# Side-chain replacements in a minibinder against a bacterial DUF6194 domain-containing protein

The target was a bacterial DUF6194 domain-containing protein.

Target sequence: MSQSKWIETDTVHDHISTLEGVIPKDAWGETSYFYNPGRIFERGTYFATVKQKDGDNDKASHLDRDGIWRLNIGVTKGTYFERFGPPPPRPGKGGIVDGDWNYTALDTLTPHPVYGWMSWVAVLNPSKTTWQQCIALIEDAHGRAKINFEKRVEKLP

Starting binder sequence: GWTIDEVLEELAQYYTLMQLDEIEKYLNEIVESGDKEAMALSKEEMIEKALPDLKPILEAYRNQ

Folding the sequences together gives this model.
Amino acid sequence: MSQSKWIETDTVHDHISTLEGVIPKDAWGETSYFYNPGRIFERGTYFATVKQKDGDNDKASHLDRDGIWRLNIGVTKGTYFERFGPPPPRPGKGGIVDGDWNYTALDTLTPHPVYGWMSWVAVLNPSKTTWQQCIALIEDAHGRAKINFEKRVEKLP
Amino acid sequence: GWTIDEVLEELAQYYTLMQLDEIEKYLNEIVESGDKEAMALSKEEMIEKALPDLKPILEAYRNQ
Repeated sequence: MSQSKWIETDTVHDHISTLEGVIPKDAWGETSYFYNPGRIFERGTYFATVKQKDGDNDKASHLDRDGIWRLNIGVTKGTYFERFGPPPPRPGKGGIVDGDWNYTALDTLTPHPVYGWMSWVAVLNPSKTTWQQCIALIEDAHGRAKINFEKRVEKLP
Repeated sequence: GWTIDEVLEELAQYYTLMQLDEIEKYLNEIVESGDKEAMALSKEEMIEKALPDLKPILEAYRNQ
């Protein structure tokens, strides 16, 4: 694999971690990114992850292959719709989001295999070119998280 | 009334996708059991009812 074509998880981590108010948290083979300026909530508002291992209910991407990882991004419904059309229905237990997407392909933006119904999108091992698209999607998701976080702050006593 | 989708969309802002798997299981069990009292609650009331029951499981995901 040429280092000049592909990006690494450190590149994703460095980018997301420089966004305003972002707190990363690692757990169980996944780094989760929350908007939580000042750490005023336990976690803040969740908007992106980098996942390196299959989970009990999230195996469609075959992440247990060597060197494979998936960037997951919780974009706005408008951004999801623009790229993929309306979100599909929630899959049944153990199922995946219905559609003609290949959830094992590298460098290919798809709905999230399990959570596409909530406007989550995914890509395995993005190239530098695909990463430029991911940057815009991450900024959309970060903006959504800020709006939701601000609403939570307004509800505080 | 509430739907599983409505509750999960609300909680997805606060919990990781892995934790949502456990929340969905809890909600499915309520629906499958036919618990008419729980199914009659509003979304907000169902969340208030569910979180104390789920807390031990969700906190296990909180710590590595």

All structures and binding changes were computed rather than measured, and reflect how a model rated each mutant's predicted interface.

## L to F at position 17

Replacing L with F at position 17 left predicted stability about the same, so the starting binder remained the reference, the best design so far. In helix 2, both side chains lay against target Y46, H112, Y115 and W120. The ring also reached target T49, but target Y115 lost its backbone hydrogen bond with this position and its packing with binder L20. Gains and losses may have cancelled.

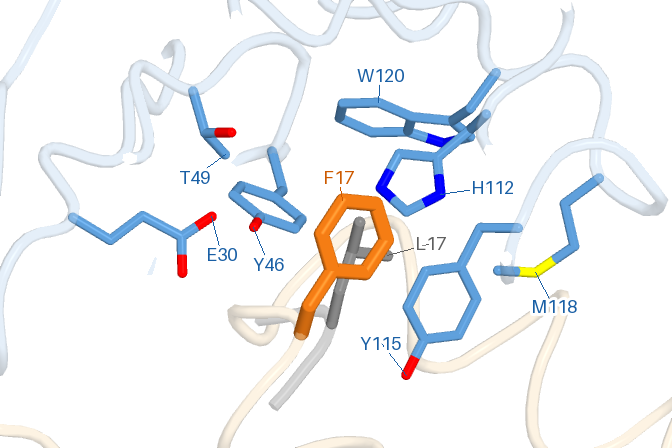
L to F at position 17, with the old side chain gray, the new one orange, and target residues including Y46, T49, Y115 and W120 blue. Only one of the repeated predictions is pictured each time, with dashes for its possible hydrogen bonds; the text follows the consensus of the predictions, so the two can differ.

## L to I at position 17

The mutant with L to I at position 17 was predicted to destabilize the complex severely and was dropped. It could not be placed reliably on the target. Isoleucine is as hydrophobic as leucine but branches closer to the backbone, a shape that may fit poorly among the target's aromatic rings.

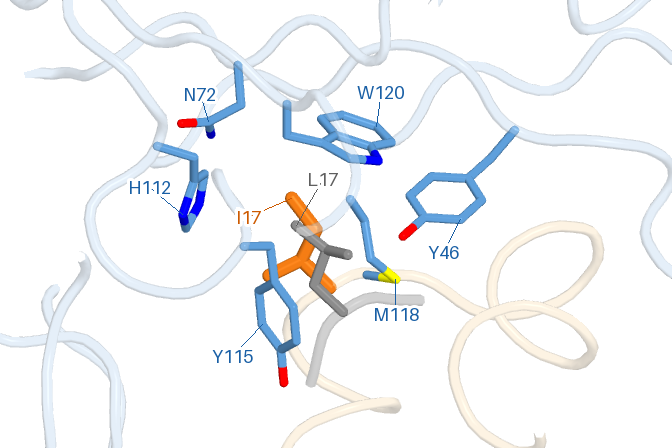
L to I at position 17, with target Y46, H112, Y115 and W120.

## R to D at position 62

Changing R to D at position 62 was predicted to stabilize the complex, and this mutant became the reference. The arginine in helix 4 had formed a salt bridge with target E42 while sitting near the like charge of target R43. Aspartate reversed that arrangement and added a backbone hydrogen bond to target K25. Pairing with R43 apparently outweighed the new proximity to acidic E42.

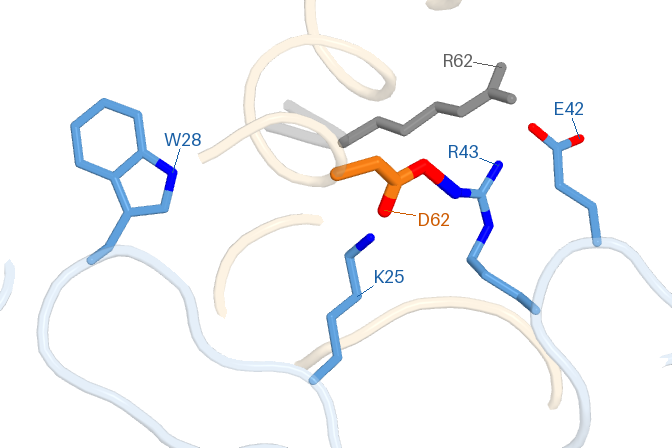
R to D at position 62, with target K25, E42 and R43.

## M to E at position 18 and E to G at position 24

Together, M to E at position 18 and E to G at position 24 made little difference to predicted stability, and neither was kept. Binder position 18 traded packing against target W28 for a salt bridge with target K51, close to the like charge of target E30. Glycine gave up the salt bridge from binder E24 to target R90. The new charge pair may have offset the losses.

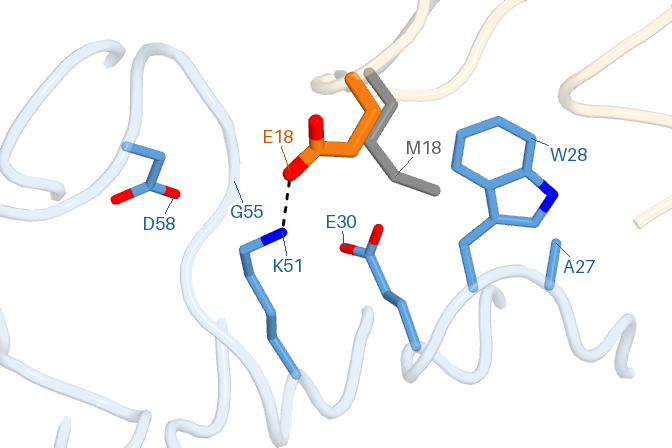
M to E at position 18, with target W28, E30 and K51.

## L to A at position 20 and E to R at position 24

A large destabilization was predicted for L to A at position 20 with E to R at position 24, so the reference stood. The binder shifted on the target, although alanine still met target Y115, as leucine had. Binder R24 only grazed target R90 and K93, and the salt bridge to R90 was gone. Charge repulsion and a smaller hydrophobic side chain could both have contributed.

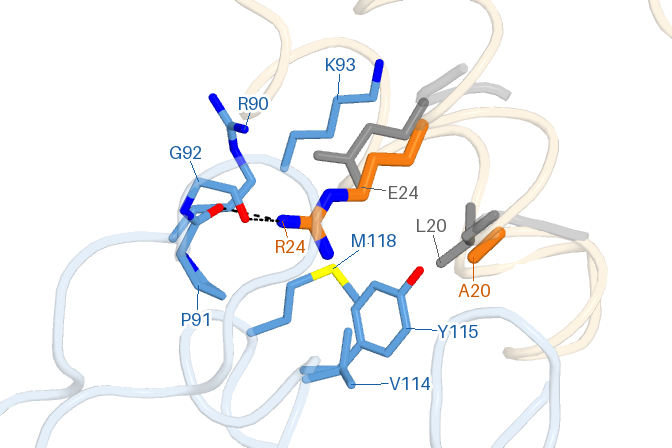
L to A at position 20 and E to R at position 24, with target R90, K93 and Y115.

## Y to V at position 14 and L to H at position 17

Combining Y to V at position 14 with L to H at position 17 was predicted to stabilize the complex, and both entered the reference. Binder position 14 left target R152 and made a backbone hydrogen bond to target R43. Histidine stayed against target Y46, Y115 and W120, with backbone hydrogen bonds to both tyrosines. Elsewhere, binder Q19 gained a hydrogen bond to target R43, while binder E9 lost its salt bridge with target K77. Better engagement of R43 may explain the gain, but neither replacement was tested alone.

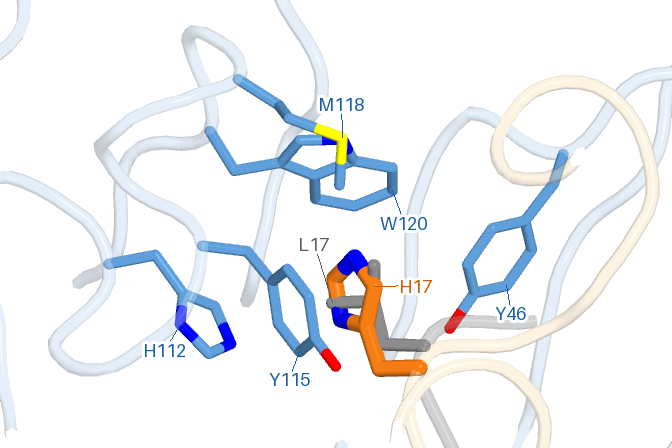
L to H at position 17, with target Y46, Y115 and W120.

## D to L at position 62

The replacement of D with L at position 62 was predicted to destabilize the complex, and aspartate stayed. Leucine rested against target R43 but could not form the salt bridge, and binder Q19 lost its hydrogen bond to the same arginine. This suggested that charge mattered here beyond simple contact.

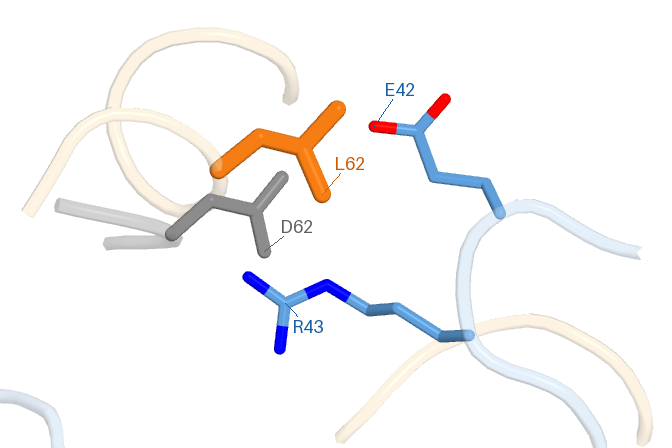
D to L at position 62, with target E42 and R43.

## L to R at position 8 and N to H at position 63

With L to R at position 8 and N to H at position 63, predicted stability fell sharply, and both were discarded. Binder L8 had lain against target W117, and binder N63 had made a backbone hydrogen bond to target W28. The mutant had no dependable docked arrangement. Putting a positive charge into a hydrophobic contact near target R90 was a plausible cause, though the histidine could not be excluded.

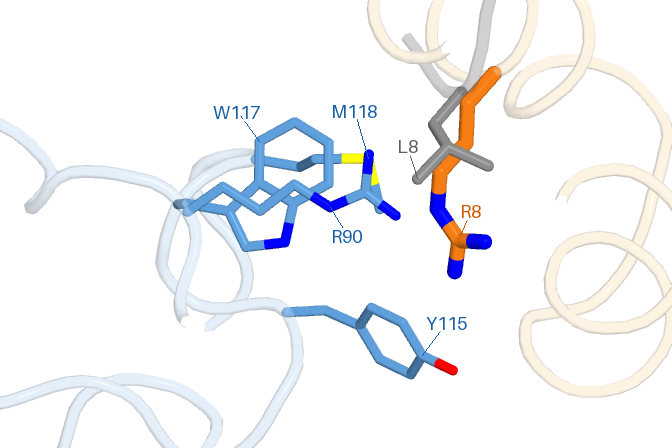
L to R at position 8, with target R90, W117 and M118.

## D to M at position 5

Exchanging D for M at position 5 was predicted to destabilize the complex greatly, leaving the reference unchanged. In helix 1, methionine preserved the packing against target R90 and W117 but lost the salt bridge to R90. Binder V14 also lost its backbone hydrogen bond to target R43. Packing alone seemed a poor substitute for the charge pair.

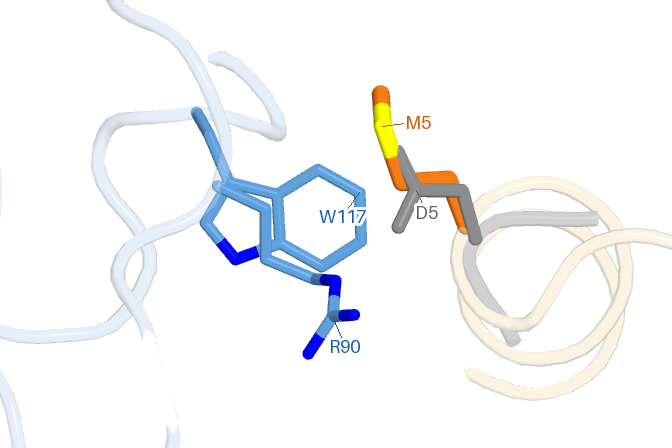
D to M at position 5, with target R90 and W117.

## Q to F at position 19

The mutant carrying Q to F at position 19 gave a far less stable predicted complex and was set aside. Glutamine had hydrogen-bonded to target R43, which phenylalanine hardly reached. Contacts also changed along helix 1: binder E9 regained target K77 but left target W117, and binder I4 left target R90. The amide may have helped to seat the whole binder.

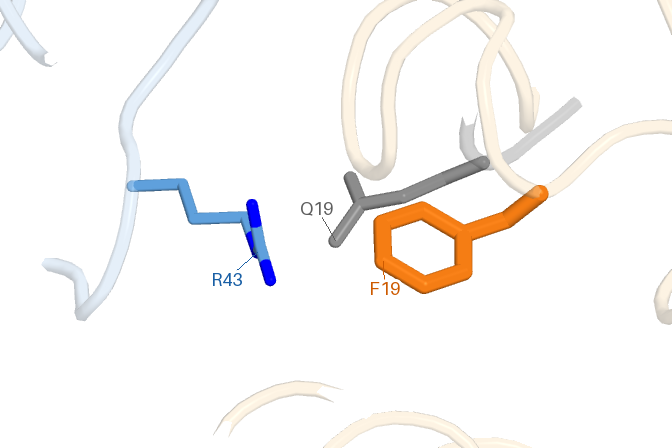
Q to F at position 19, with target R43.

## D to A at position 21

Stabilization was predicted for D to A at position 21, which was carried into the reference. Aspartate had hydrogen-bonded to target N57 and Y115, whereas alanine simply rested against N57. The contacts did not explain the gain. Possibly alanine's preference for helices, or the removal of a partly buried charge, outweighed the lost bonds.

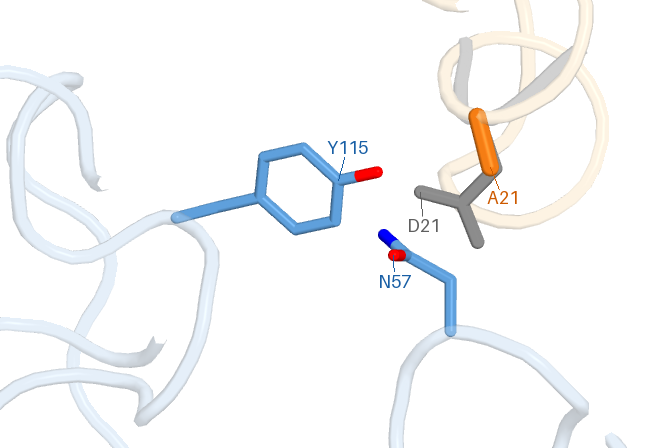
D to A at position 21, with target N57 and Y115.

## Q to F at position 19 and E to M at position 32

Pairing Q to F at position 19 with E to M at position 32 was predicted to destabilize the complex strongly, and neither was retained. The hydrogen bond from binder Q19 to target R43 and the salt bridge from binder E32 to target K93 disappeared, and neither new side chain found a lasting partner. Because F19 had already been costly alone, the share due to M32 was unclear.

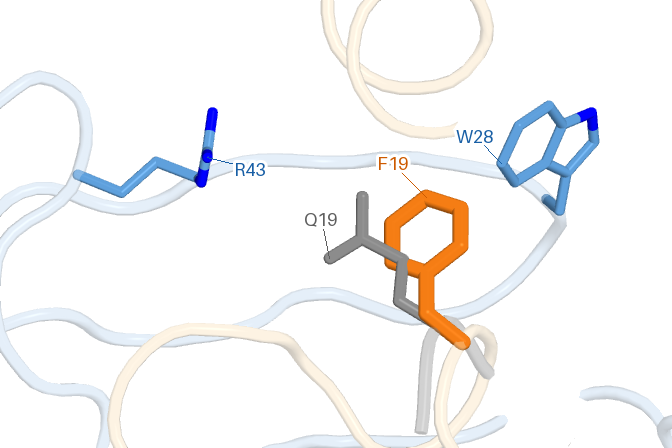
Q to F at position 19, with target W28 and R43.

## D to L at position 5

Predicted stability dropped steeply with D to L at position 5, so aspartate was kept. Leucine maintained contact with target W117 but lost target R90 altogether. Taken with the methionine mutant, this pointed to the salt bridge as the feature that hydrophobic side chains could not replace.

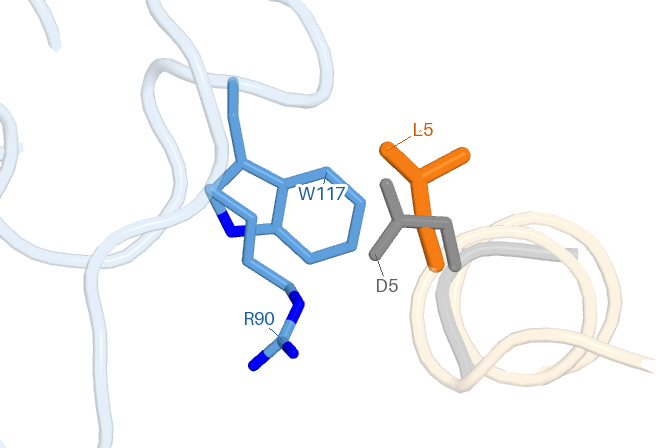
D to L at position 5, with target R90 and W117.

## Y to K at position 15 and T to M at position 16

The loop replacements Y to K at position 15 and T to M at position 16 were predicted to destabilize the complex severely and were not adopted. Lysine exchanged tyrosine's packing against target R43 for a backbone hydrogen bond to target Y46. Methionine kept threonine's contact with target F34 but left Y46 for target K25 and S32. Binder V14 and Q19 lost their hydrogen bonds to R43, suggesting that the original loop helped position its neighbors.

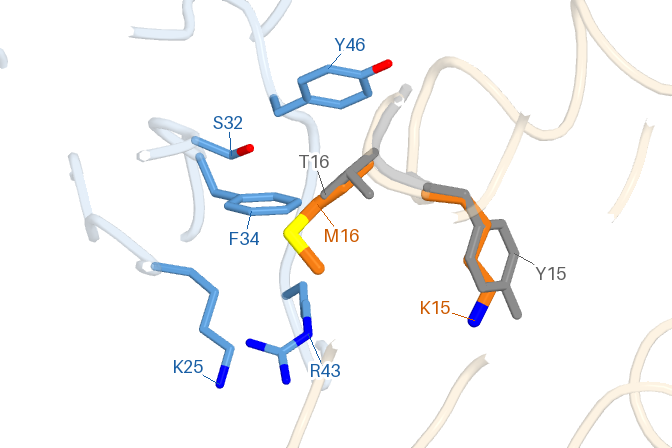
Y to K at position 15 and T to M at position 16, with target K25, F34, R43 and Y46.

## V to E at position 14 and T to W at position 16

For V to E at position 14 with T to W at position 16, the prediction was a large destabilization, and the reference held. Glutamate formed a salt bridge with target R152 in place of the backbone hydrogen bond to target R43, and tryptophan extended onto target K25, A27 and R43. However, binder Q13 lost its backbone-to-backbone hydrogen bond with target Y46, and binder L20 left target Y115. As with methionine, extra bulk at position 16 may have disturbed the fit, though neither was tested alone.

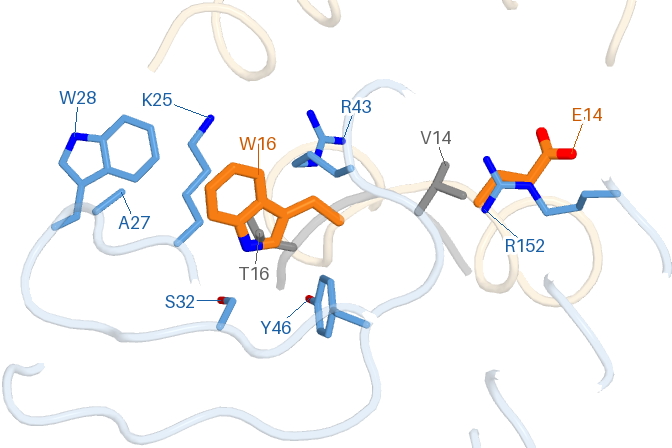
V to E at position 14 and T to W at position 16, with target K25, R43, Y46 and R152.

## Y to L at position 61 and Q to W at position 64

Introducing Y to L at position 61 and Q to W at position 64 was predicted to be roughly neutral, and neither was carried forward. Leucine largely lost tyrosine's contact with target W28. Tryptophan settled against target A27, whereas glutamine had only brushed W28. One packing contact may have compensated for the other.

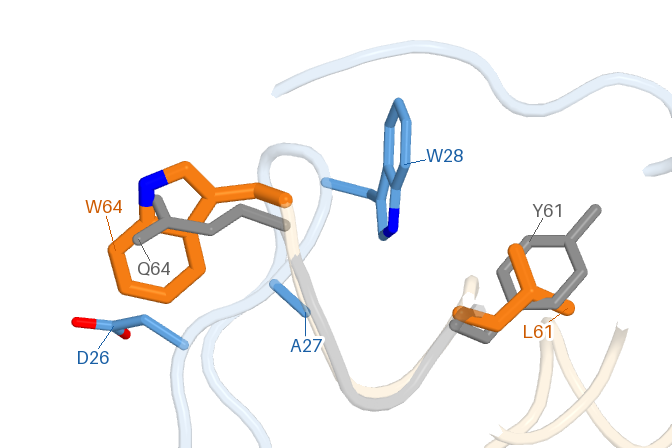
Y to L at position 61 and Q to W at position 64, with target D26, A27 and W28.

## A to G at position 12 and Q to E at position 64

The mutant with A to G at position 12 and Q to E at position 64 was predicted to stabilize the complex and became the reference. Glycine gave up alanine's contact with target M118. Glutamate lay against target A27 and W28 and hydrogen-bonded to the W28 backbone, where glutamine had made only glancing contact. A better anchored C terminus was a plausible reason, although the glycine may also have contributed.

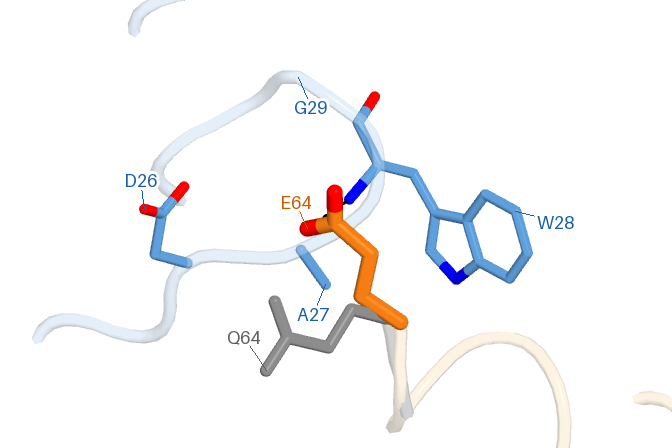
Q to E at position 64, with target A27, W28 and G29.

## H to Y at position 17

Replacing H with Y at position 17 was predicted to destabilize the complex greatly, so histidine stayed. Tyrosine kept the packing against target Y46, Y115 and W120 and reached target N72 and H112, but lost the backbone hydrogen bond to Y46. Since phenylalanine had been tolerated in the starting binder, the added hydroxyl may have been more troublesome than the ring.

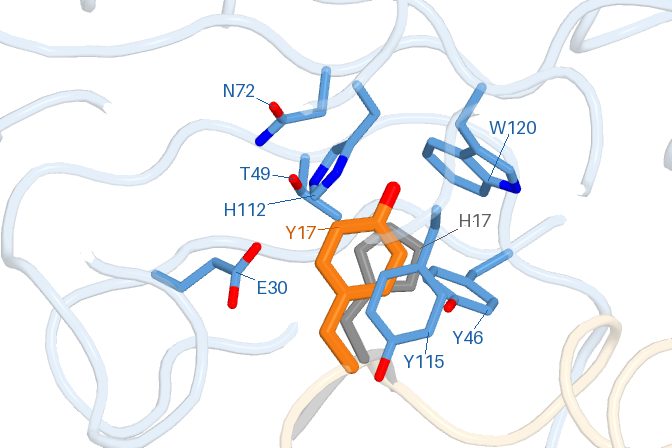
H to Y at position 17, with target Y46, N72, H112, Y115 and W120.

## The resulting design and what the target wants

The best design carried A to G at position 12, Y to V at position 14, L to H at position 17, D to A at position 21, R to D at position 62 and Q to E at position 64. Its interface was modelled with confidence, and its complex was predicted to be far more stable than the starting one.

Final binder sequence: GWTIDEVLEELGQVYTHMQLAEIEKYLNEIVESGDKEAMALSKEEMIEKALPDLKPILEAYDNE

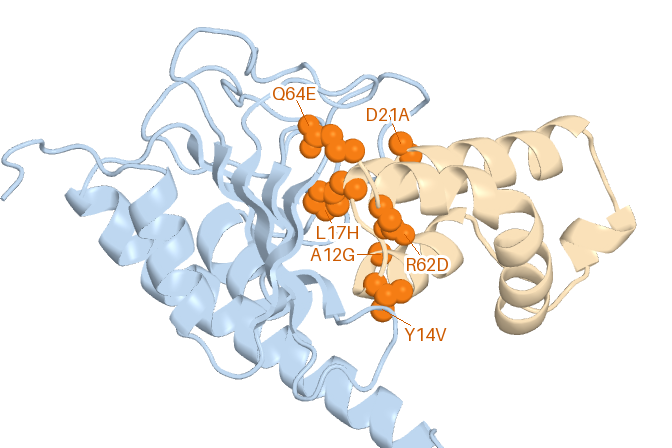
The whole final complex, with the target pale blue, the binder pale orange and the side chains that differ from the start as orange spheres.

The predictions favored acidic and polar side chains facing the target's arginines. The clearest cases were binder D5 at target R90, and binder Q19 and D62 at target R43, where hydrophobic replacements were all unfavorable. Binder E9, E24 and E32 added salt bridges to target K77, R90 and K93, respectively, though their individual worth was not isolated.

Against the target's aromatic residues, the favored binder placed L8 on target W117, L20 on target Y115, and H17 among target Y46, Y115 and W120. Position 17 also accommodated leucine or phenylalanine, but not isoleucine or tyrosine. Alanine was preferred to aspartate at position 21, while V14 with H17, and G12 with E64, were favored as pairs.

Less directly, the paired mutants argued against positive charge at binder positions 8 and 24 and against bulk at position 16. Overall, the predictions favored preserving the backbone hydrogen bonds from binder Q13 and H17 to target Y46 over adding contacts at their expense.